# Minibinder mutations against a DUF503 domain-containing protein

The surface covered by the starting binder was a largely nonpolar sheet and a neighbouring C-terminal stretch of the target, a DUF503 domain-containing protein from a Phycisphaerales bacterium. The binder, 70 residues long, laid helix 1 across the sheet, while helices 2 and 3 met the C-terminal stretch. All structures and outcomes here are model predictions, plausible but never checked by experiment.

Target sequence: MVIGILQFEVIVPWSQSLKDKRRVVRSLKDRLHREHQVSVAEVGALDQHRVALLGLAVVGTDARRAGAVMDRVLAKVRALHDASLGSVSRDILHASALEWRGGADADPGAGDAPVWTDAELRDAERLVADAGAEEPR

Starting binder: SSKEVEEKIKQIKRMMKVVMEAIRENLGDDPEKPKLIKEVRRVFLRKMLKYAPSLGISKSDGLSLFLKLA

Modelled complex:
């Protein structure tokens, strides 16, 4: 299992407001989710009237299949009549890298639980401490 | 500026949430899903800590912003 990660700019040169931009972005997000079964959200440039930075993730059985979905998404964005494609960044996250076991199994909360558990916070603080001790100033 | 640094960290967190949503939508009730979500959080935290020096902030300050910005 892999996770395809795609970030891209959608440029809406005729937009005169955040409302205009968000209408285009919402339509595109809904279409991409429906047609390609991808998770999509605006991840940057939130205050810009004419540019949206979108983040997209796809779960695939392998890198070839995930890459094919990302290629089809980009082709669809390139084909838009009321917006254009800006900068693109893509990456593949492999399940083998995600299979690392980091200590004891902690039961994660569900629903409205905090994003970070106490164990995750302690592990994060250790990672900072270890890296800081090894980095030159 | 510190506002630009904060926005970059927010972008990383938002991308992490996009990945987590893809996992939730595709794995359904898979018993491995909670473990995978934890590992994705760890991967994005490591990514942010690696990126923090290029933003001109300490890893400790980067971590504090990353945890604060939901």
């Amino acid at each position: 299992m892999v996770i395809g990660i795609l970030q891209f700019e959608v440029i809406v040169p005729w937009s005169q407001s955040l409302k205009d931009k968000r209408r285009v972005v919402r339509s595109l997000k809904d279409r991409l989710h429906r047609e390609h079964q991808v998770s999509v959200a605006e991840v940057g440039a939130l205050d810009q009237h004419r540019v949206a930075l979108l983040g997209l993730a796809v779960v695939g059985t392998d890198a070839r299949r995930a890459g094919a979905v990302m290629d089809r998404v980009l082709a669809k964005v390139r084909a838009l009549h009321d917006a254009s494609l800006g900068s693109v960044s893509r990456d593949i996250l492999h399940a083998s890298a995600l299979e690392w076991r980091g200590g004891a199994d902690a039961d994660p909360g569900a629903g409205d639980a905090p994003v970070w558990t106490d164990a995750e916070l302690r592990d994060a603080e250790r990672l900072v401490a270890d890296a800081g001790a090894e980095e030159p100033r | 500026s510190s506002k630009e640094v904060e926005e970059k960290i927010k972008q990383i967190k938002r991308m992490m949430k996009v990945v987590m949503e893809a996992i939730r939508e595709n794995l359904g009730d898979d018993p491995e899903k909670p473990k995978l979500i934890k590992e994705v959080r760890r991967v994005f935290l490591r990514k942010m800590l690696k990126y923090a020096p290029s933003l001109g902030i300490s890893k400790s300050d980067g971590l504090s912003l990353f945890l604060k910005l939901a």

Each trial mutated the working design, the best binder up to that point, and was compared with it.

## Trial 1

Under R46→W/L49→E/K59→L, predicted affinity moved downward. In binder helix 2, R46 and L49 had rested on the target's L127, and L49 also on V128. The tryptophan only grazed target W116, and neither the glutamate nor the new leucine in helix 3 held a contact. The pose shifted, and binder R41 lost its salt bridge to target E120. Lost nonpolar packing may explain the decline, though no mutation was isolated.

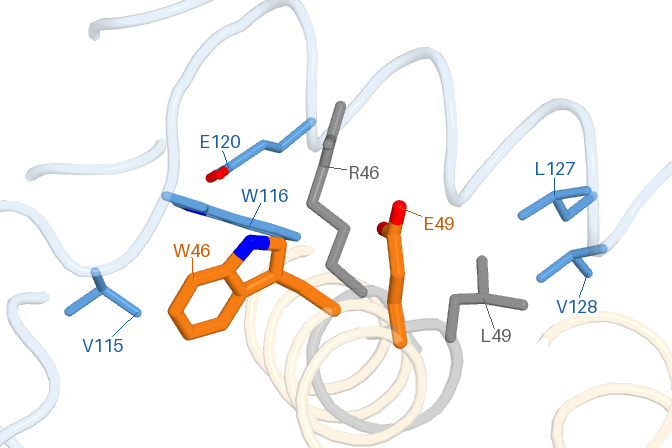
R46→W and L49→E near target W116, L127 and V128, with old side chains gray, new ones orange and target residues blue. Each close-up shows one of several predicted models, with close polar atoms joined by dashes; some don't hold up in repeat predictions, and the text doesn't count them.

## Trial 2

L45→I/K59→E/S60→K on the binder left predicted binding flat. Position 45 in helix 2 gave up packing on target A124. In helix 3, E59 traded target A131 for W116, while K60 just brushed L127. Binder R41 switched its salt bridge from target E120 to E125 as the pose moved, suggesting interchangeable partners in this region.

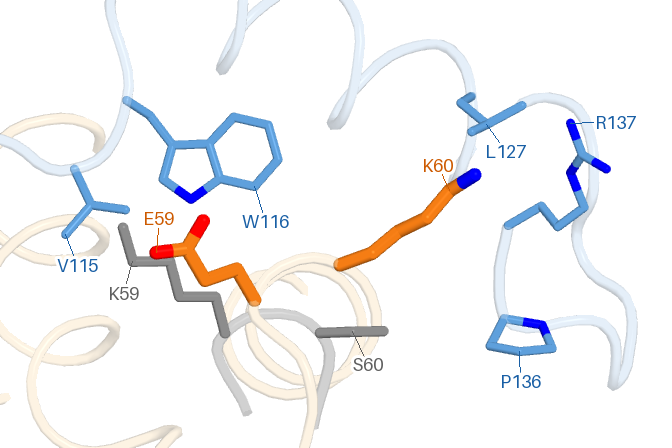
K59→E and S60→K near target W116 and L127, with the old binder overlaid on the new pose.

## Trial 3

Under the E21→D/K38→R/E39→K variant, the modelled interaction was essentially unaffected. The shorter aspartate in helix 1 barely reached target S39. In helix 2, R38 found no steady partner, while K39 kept the packing on target L98 and added a hydrogen bond to the A95 backbone. The shifted pose lost other contacts, which perhaps offset that bond.

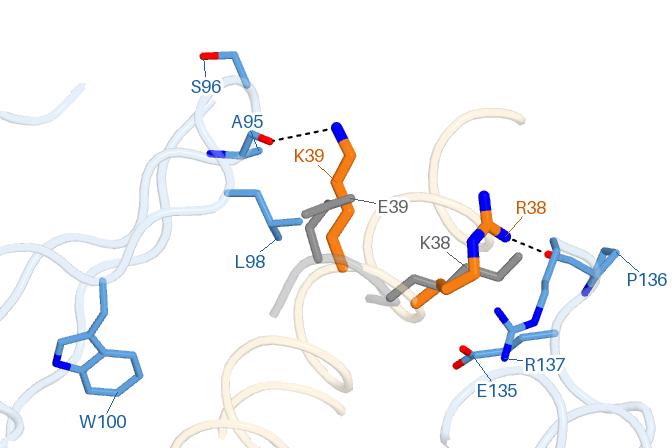
E39→K and K38→R near target A95, L98 and W100.

## Trial 4

Computed for K17→R/N26→R/K50→E: tighter binding to the target. Late in helix 1, N26 had packed on target V59; the longer arginine kept that contact and hydrogen-bonded to the V59 backbone. Binder V19 also gained packing on target A57. Positions 17 and 50 had no steady contact before or after, so R26 was the most visible explanation, though an unproven one. All three mutations entered the working design.

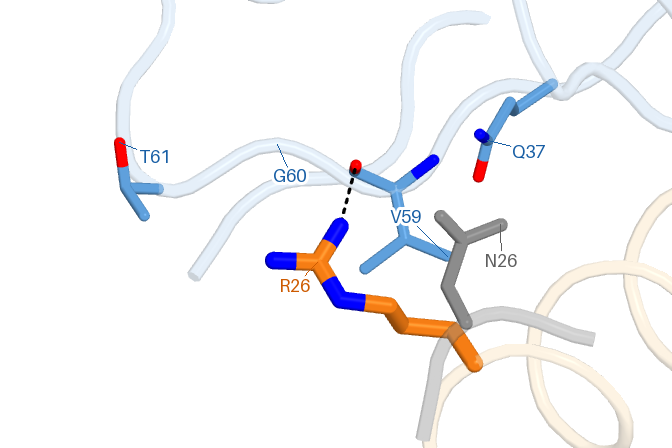
N26→R beside target Q37, V59 and T61.

## Trial 5

With the binder carrying V18→A/L27→E, its predicted affinity fell sharply. V18, in the middle of helix 1, had packed on target S39, A41, L56 and A57 and made a backbone hydrogen bond to S39. Alanine only skimmed A41 and A57, and E27 lost the leucine's faint touch on target M1. The pose shifted, taking binder I23 off target I3. Shrinking the well-packed valine was probably the larger cost.

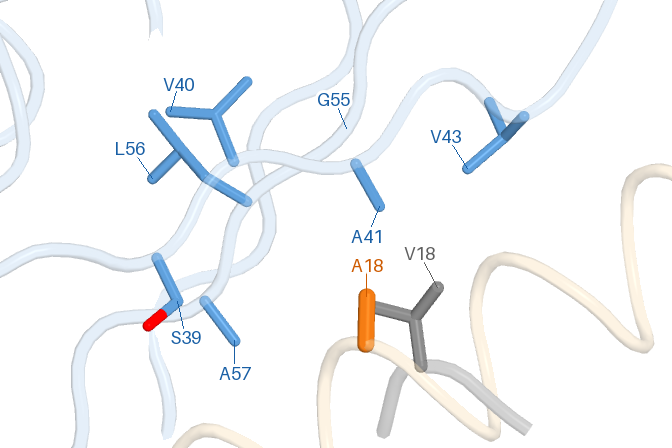
V18→A over target S39, A41, L56 and A57.

## Trial 6

Under V19→N/F44→I, predicted affinity moved steeply downward, and no reliable pose emerged. Binder V19 had sat on the target's I3, I5 and A57, with F44 from helix 2 also covering I5. Asparagine would bring a polar amide onto this hydrophobic patch, and isoleucine has less reach than phenylalanine. Either could have undermined the fit.

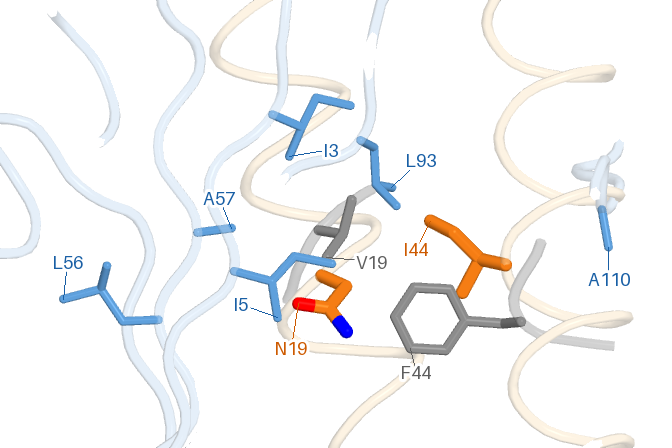
V19→N and F44→I near target I3, I5 and A57, with the variant overlaid on the earlier design's pose.

## Trial 7

V19→W/E39→S/R42→L on the binder sent predicted binding far down, leaving the complex without a trustworthy pose. In helix 2, E39 had only grazed target A97, and R42 had lain near the like charge of target R101, so little was evidently at stake there. More likely, tryptophan was too bulky for the space V19 occupied against target I3, I5 and A57.

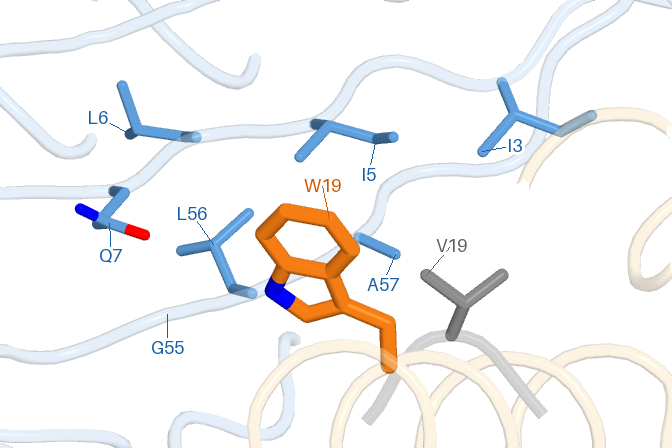
V19→W with target I3, I5 and A57.

## Trial 8

Under the R42→L/L49→Y/L63→F variant, the computed interaction was about the same. L42 removed the like-charge pairing with target R101. In a shifted pose, Y49 packed on target P114 and W116, and F63 in helix 3 exchanged V128 for W116 while keeping A124. These aromatic contacts brought no net gain. Tolerance of R42→L here also pointed further toward W19 as the problem in trial 7.

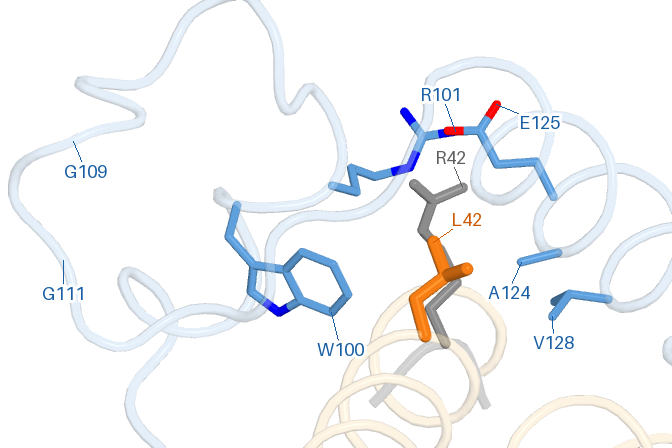
R42→L near target R101 and A124.

## Trial 9

Computed for M20→I/E25→I: tighter binding than the working design. Both positions lay in helix 1. E25 had barely reached target H33, whereas isoleucine packed on target Q37 and S39, and position 20 made no steady contact in either form. The pose adjusted, moving binder V43 from target L93 to L98. A branched nonpolar side chain at 25 plausibly extended the packing along the sheet's edge, although an indirect effect of I20 was not excluded. Both mutations were carried forward.

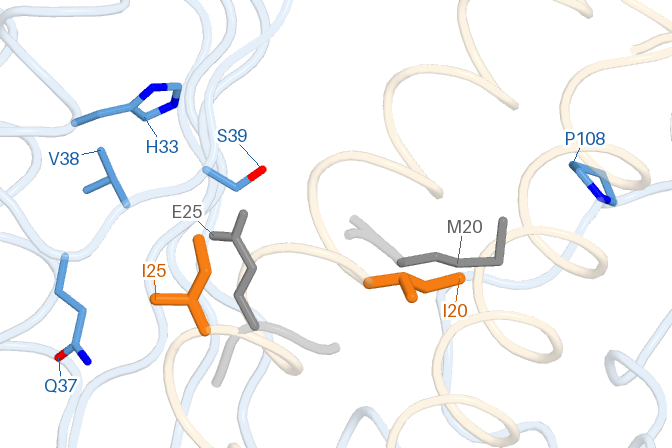
E25→I and M20→I, with target H33, Q37 and S39.

## Trial 10

With the binder carrying K33→G/L67→I, its expected affinity held steady. Position 33 in helix 2 stayed clear of the target. I67 in helix 3 picked up packing on target L127 and A131, and the altered pose gave binder R42 a salt bridge to target E125. The contacts did not explain why these additions brought no benefit.

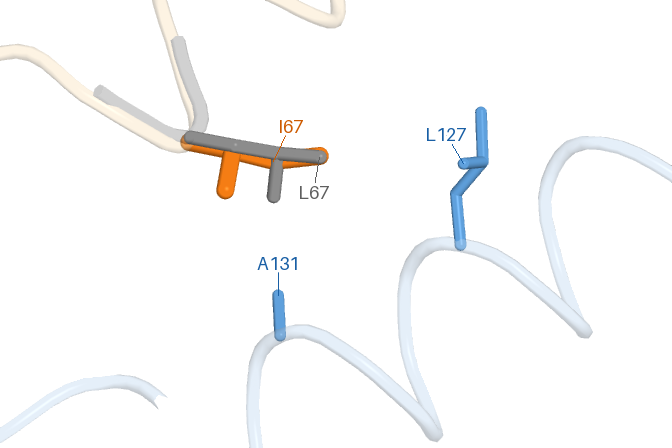
L67→I near target L127 and A131, with the old binder overlaid on the new pose.

## Trial 11

Under R26→V/L36→F/R46→A, predicted affinity did not appreciably move. V26 kept the packing on target V59 and added Q37. In helix 2, F36 firmed up a light contact with target M1 and L98, and position 46 moved from target W100 to W116 as the pose shifted. Arginine thus appeared dispensable at 26, where by now it had been packing without its hydrogen bond.

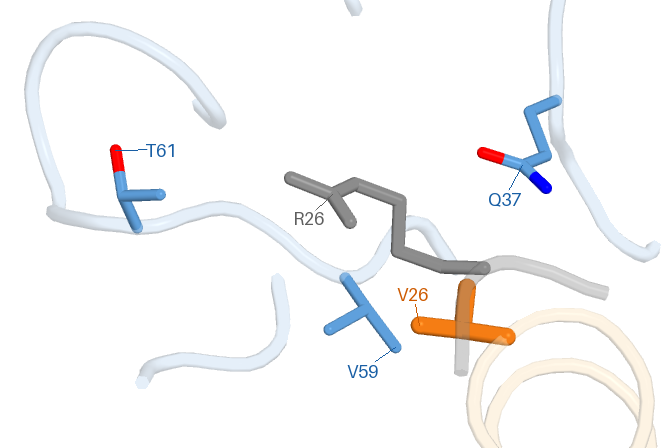
R26→V beside target Q37 and V59.

## Trial 12

L45→I/I57→V on the binder kept predicted binding level with the working design. L45 had no steady partner at this stage, and isoleucine reached target W116. Position 57, in a binder loop, stayed out of contact. Both swaps were conservative, and the added packing apparently counted for little.

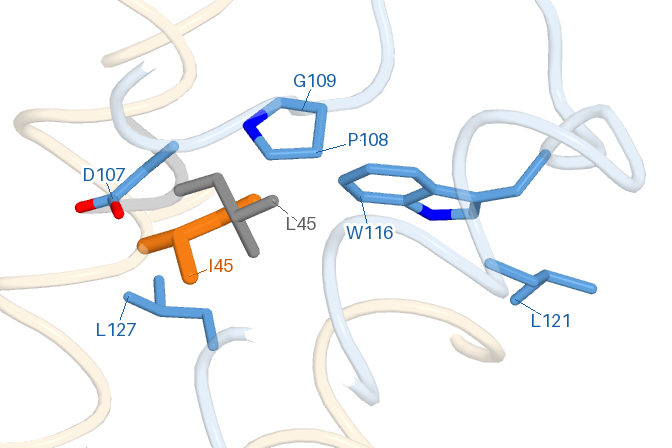
L45→I near target W116, L121 and L127.

## Trial 13

Under the L45→E/L63→M/K68→R variant, the modelled interaction was neither favoured nor disfavoured. E45 gained packing on target V128, the flexible M63 traded target A124 for L127 while keeping V128, and R68, like the lysine, made no steady contact. The pose moved again. That even a charge was accepted at 45 suggested a loose fit against this target helix.

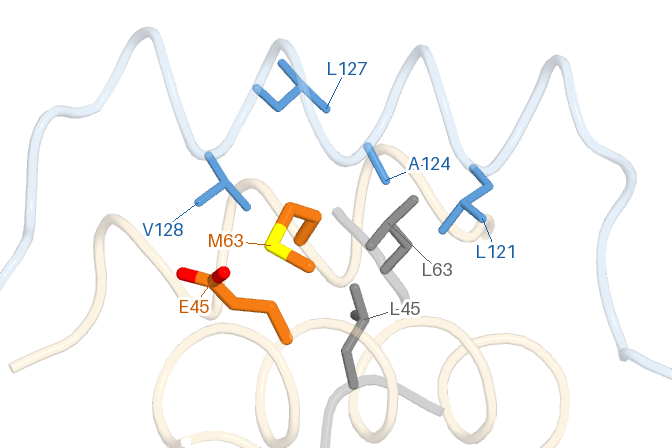
L63→M and L45→E near target A124, L127 and V128.

## Trial 14

Computed for M15→K/E39→R: much weaker binding. M15 in helix 1 had packed on target I5, Q7 and G55. Lysine kept I5 and Q7 and formed a salt bridge with target D91, while R39 hydrogen-bonded to the target's L98 backbone. However, the pose shifted, and binder Q11, R14 and V18 lost contacts with target V43, L46 and S39, respectively. Since a positive residue at 39 was tolerated in trial 3, the likelier cause was a charge at 15 unseating helix 1.

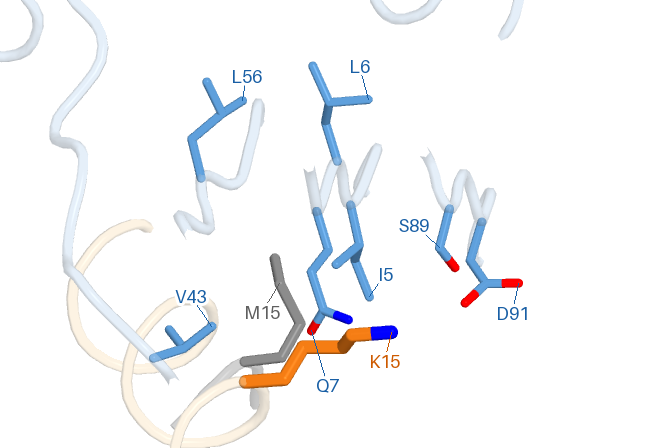
M15→K among target I5, Q7 and D91.

## Trial 15

With the binder carrying V18→N/V19→L/E50→D, its predicted affinity dropped steeply, and the model could not place it with confidence. E50 had made no steady contact, whereas the two valines had covered target I3, I5, A41, L56 and A57. Asparagine added polarity and leucine a longer, differently branched shape. Either might have spoiled the packing, so leucine was not shown to be harmful alone.

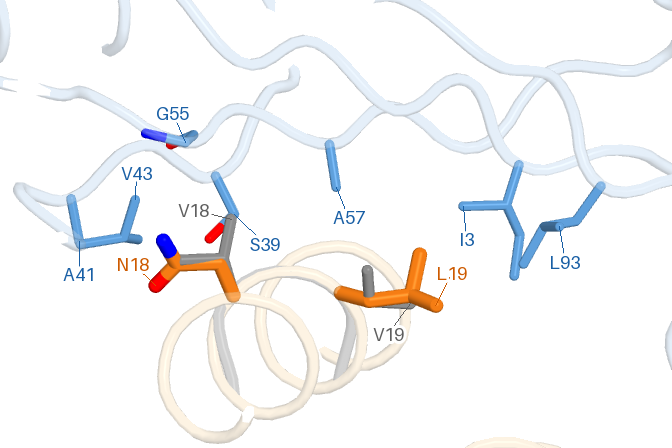
V18→N and V19→L near target I3, S39, A41 and A57, with the variant overlaid on the earlier design's pose.

## Trial 16

Under E7→D/M15→P, predicted affinity moved far downward. Position 7 made no steady contact either way. Proline abandoned the methionine's packing on target I5, Q7 and G55 and met V43 instead. In the shifted pose, binder Q11 left target V43 and L53, and R14 lost its hydrogen bond to the V43 backbone. Lacking a backbone NH, proline probably distorted helix 1 as well.

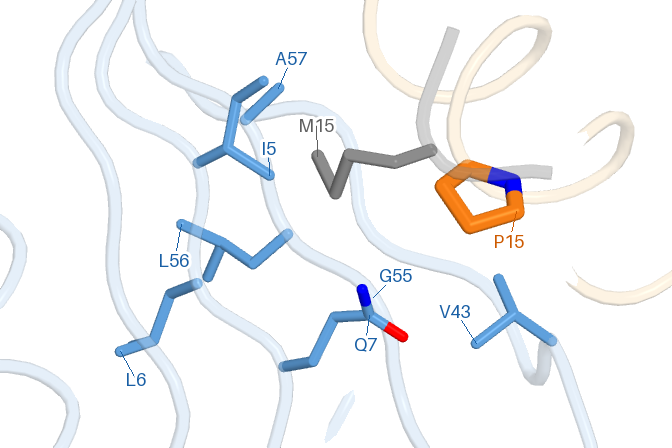
P15 replacing M15 near target I5, Q7, V43 and G55.

## Trial 17

E21→Q/I23→F/V40→A on the binder brought predicted binding down. Q21 preserved the packing on target S39, and F23 kept target I3 while also reaching V59. In helix 2, A40 lost the valine's light contact with target I3 and L98, and binder V43 came off L98. The larger ring or the smaller alanine may have disturbed the pose around I3, but the contacts did not settle which.

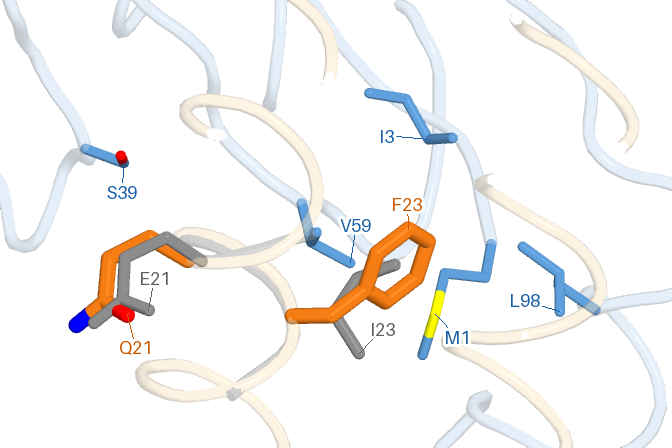
I23→F and E21→Q near target I3, S39 and V59.

## Trial 18

Under the R46→K/K68→A variant, the expected interaction was much as before. Lysine retained the positive charge at 46 and, in a shifted pose, packed on target W116 and L121 in place of W100. Position 68 remained out of contact. As in trial 11, position 46 changed partners at no evident cost.

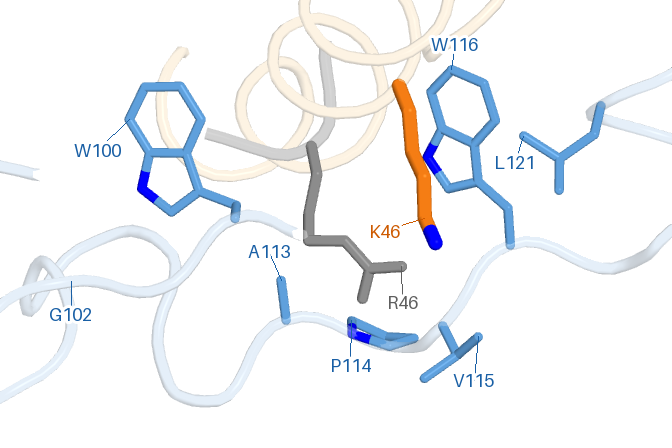
R46→K near target W100, W116 and L121.

## Trial 19

Computed for L27→M/K47→Q: essentially unaltered binding. L27 in helix 1 had only brushed target M1, and K47 in helix 2 had barely reached target D91. Neither replacement made steady contact, so both original touches seemed expendable.

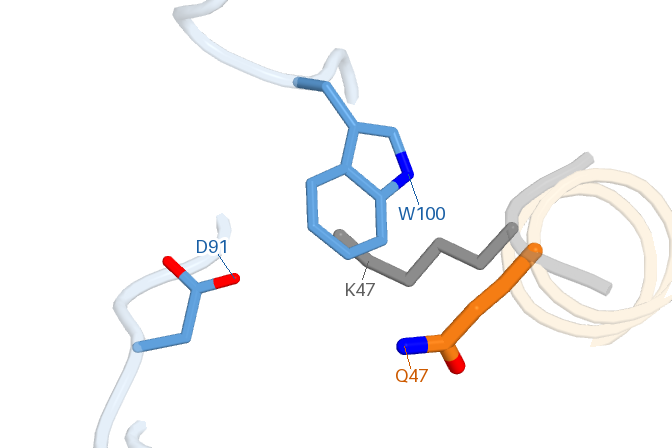
K47→Q near target D91 and W100.

## What the predictions favour on this target

The best design overall came from trial 9. It carried K17→R/M20→I/E25→I/N26→R/K50→E, was predicted to bind better than the start, and had a confidently modelled interface.

Final binder: SSKEVEEKIKQIKRMMRVVIEAIRIRLGDDPEKPKLIKEVRRVFLRKMLEYAPSLGISKSDGLSLFLKLA

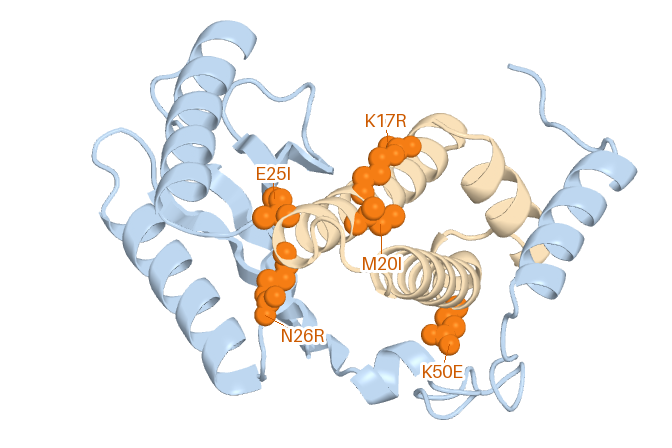
The final complex, with the target pale blue, the binder pale orange and side chains that differ from the start as orange spheres.

The predictions favoured a close nonpolar fit between binder helix 1 and the target's sheet. At its centre, binder M15 lay on target I5, Q7 and G55, V18 on S39, A41, L56 and A57, and V19 on I3, I5 and A57. Every variant altering one of these three fared far worse, although always alongside other mutations. This argues for an uncharged, flexible side chain at 15 and valine-sized ones at 18 and 19. The changes to avoid were charge or proline at 15, a smaller or polar residue at 18, and polarity or extra bulk at 19.

Binder Q11 and R14 held one end of this strip at target V43, with R14 bonding to its backbone, and A22 and I23 continued it over target A57 and I3. At the other end, both improving trials added contacts around target Q37, S39 and V59. The models favoured isoleucine at binder position 25 and accepted arginine or valine at 26.

Helices 2 and 3 were more permissive. Their contacts with the target's C-terminal stretch changed readily, and extra salt bridges or aromatic packing there brought no predicted gain. Still, the variants that included E49 or A40 lost ground, so nonpolar side chains remained the safer choice at those binder positions.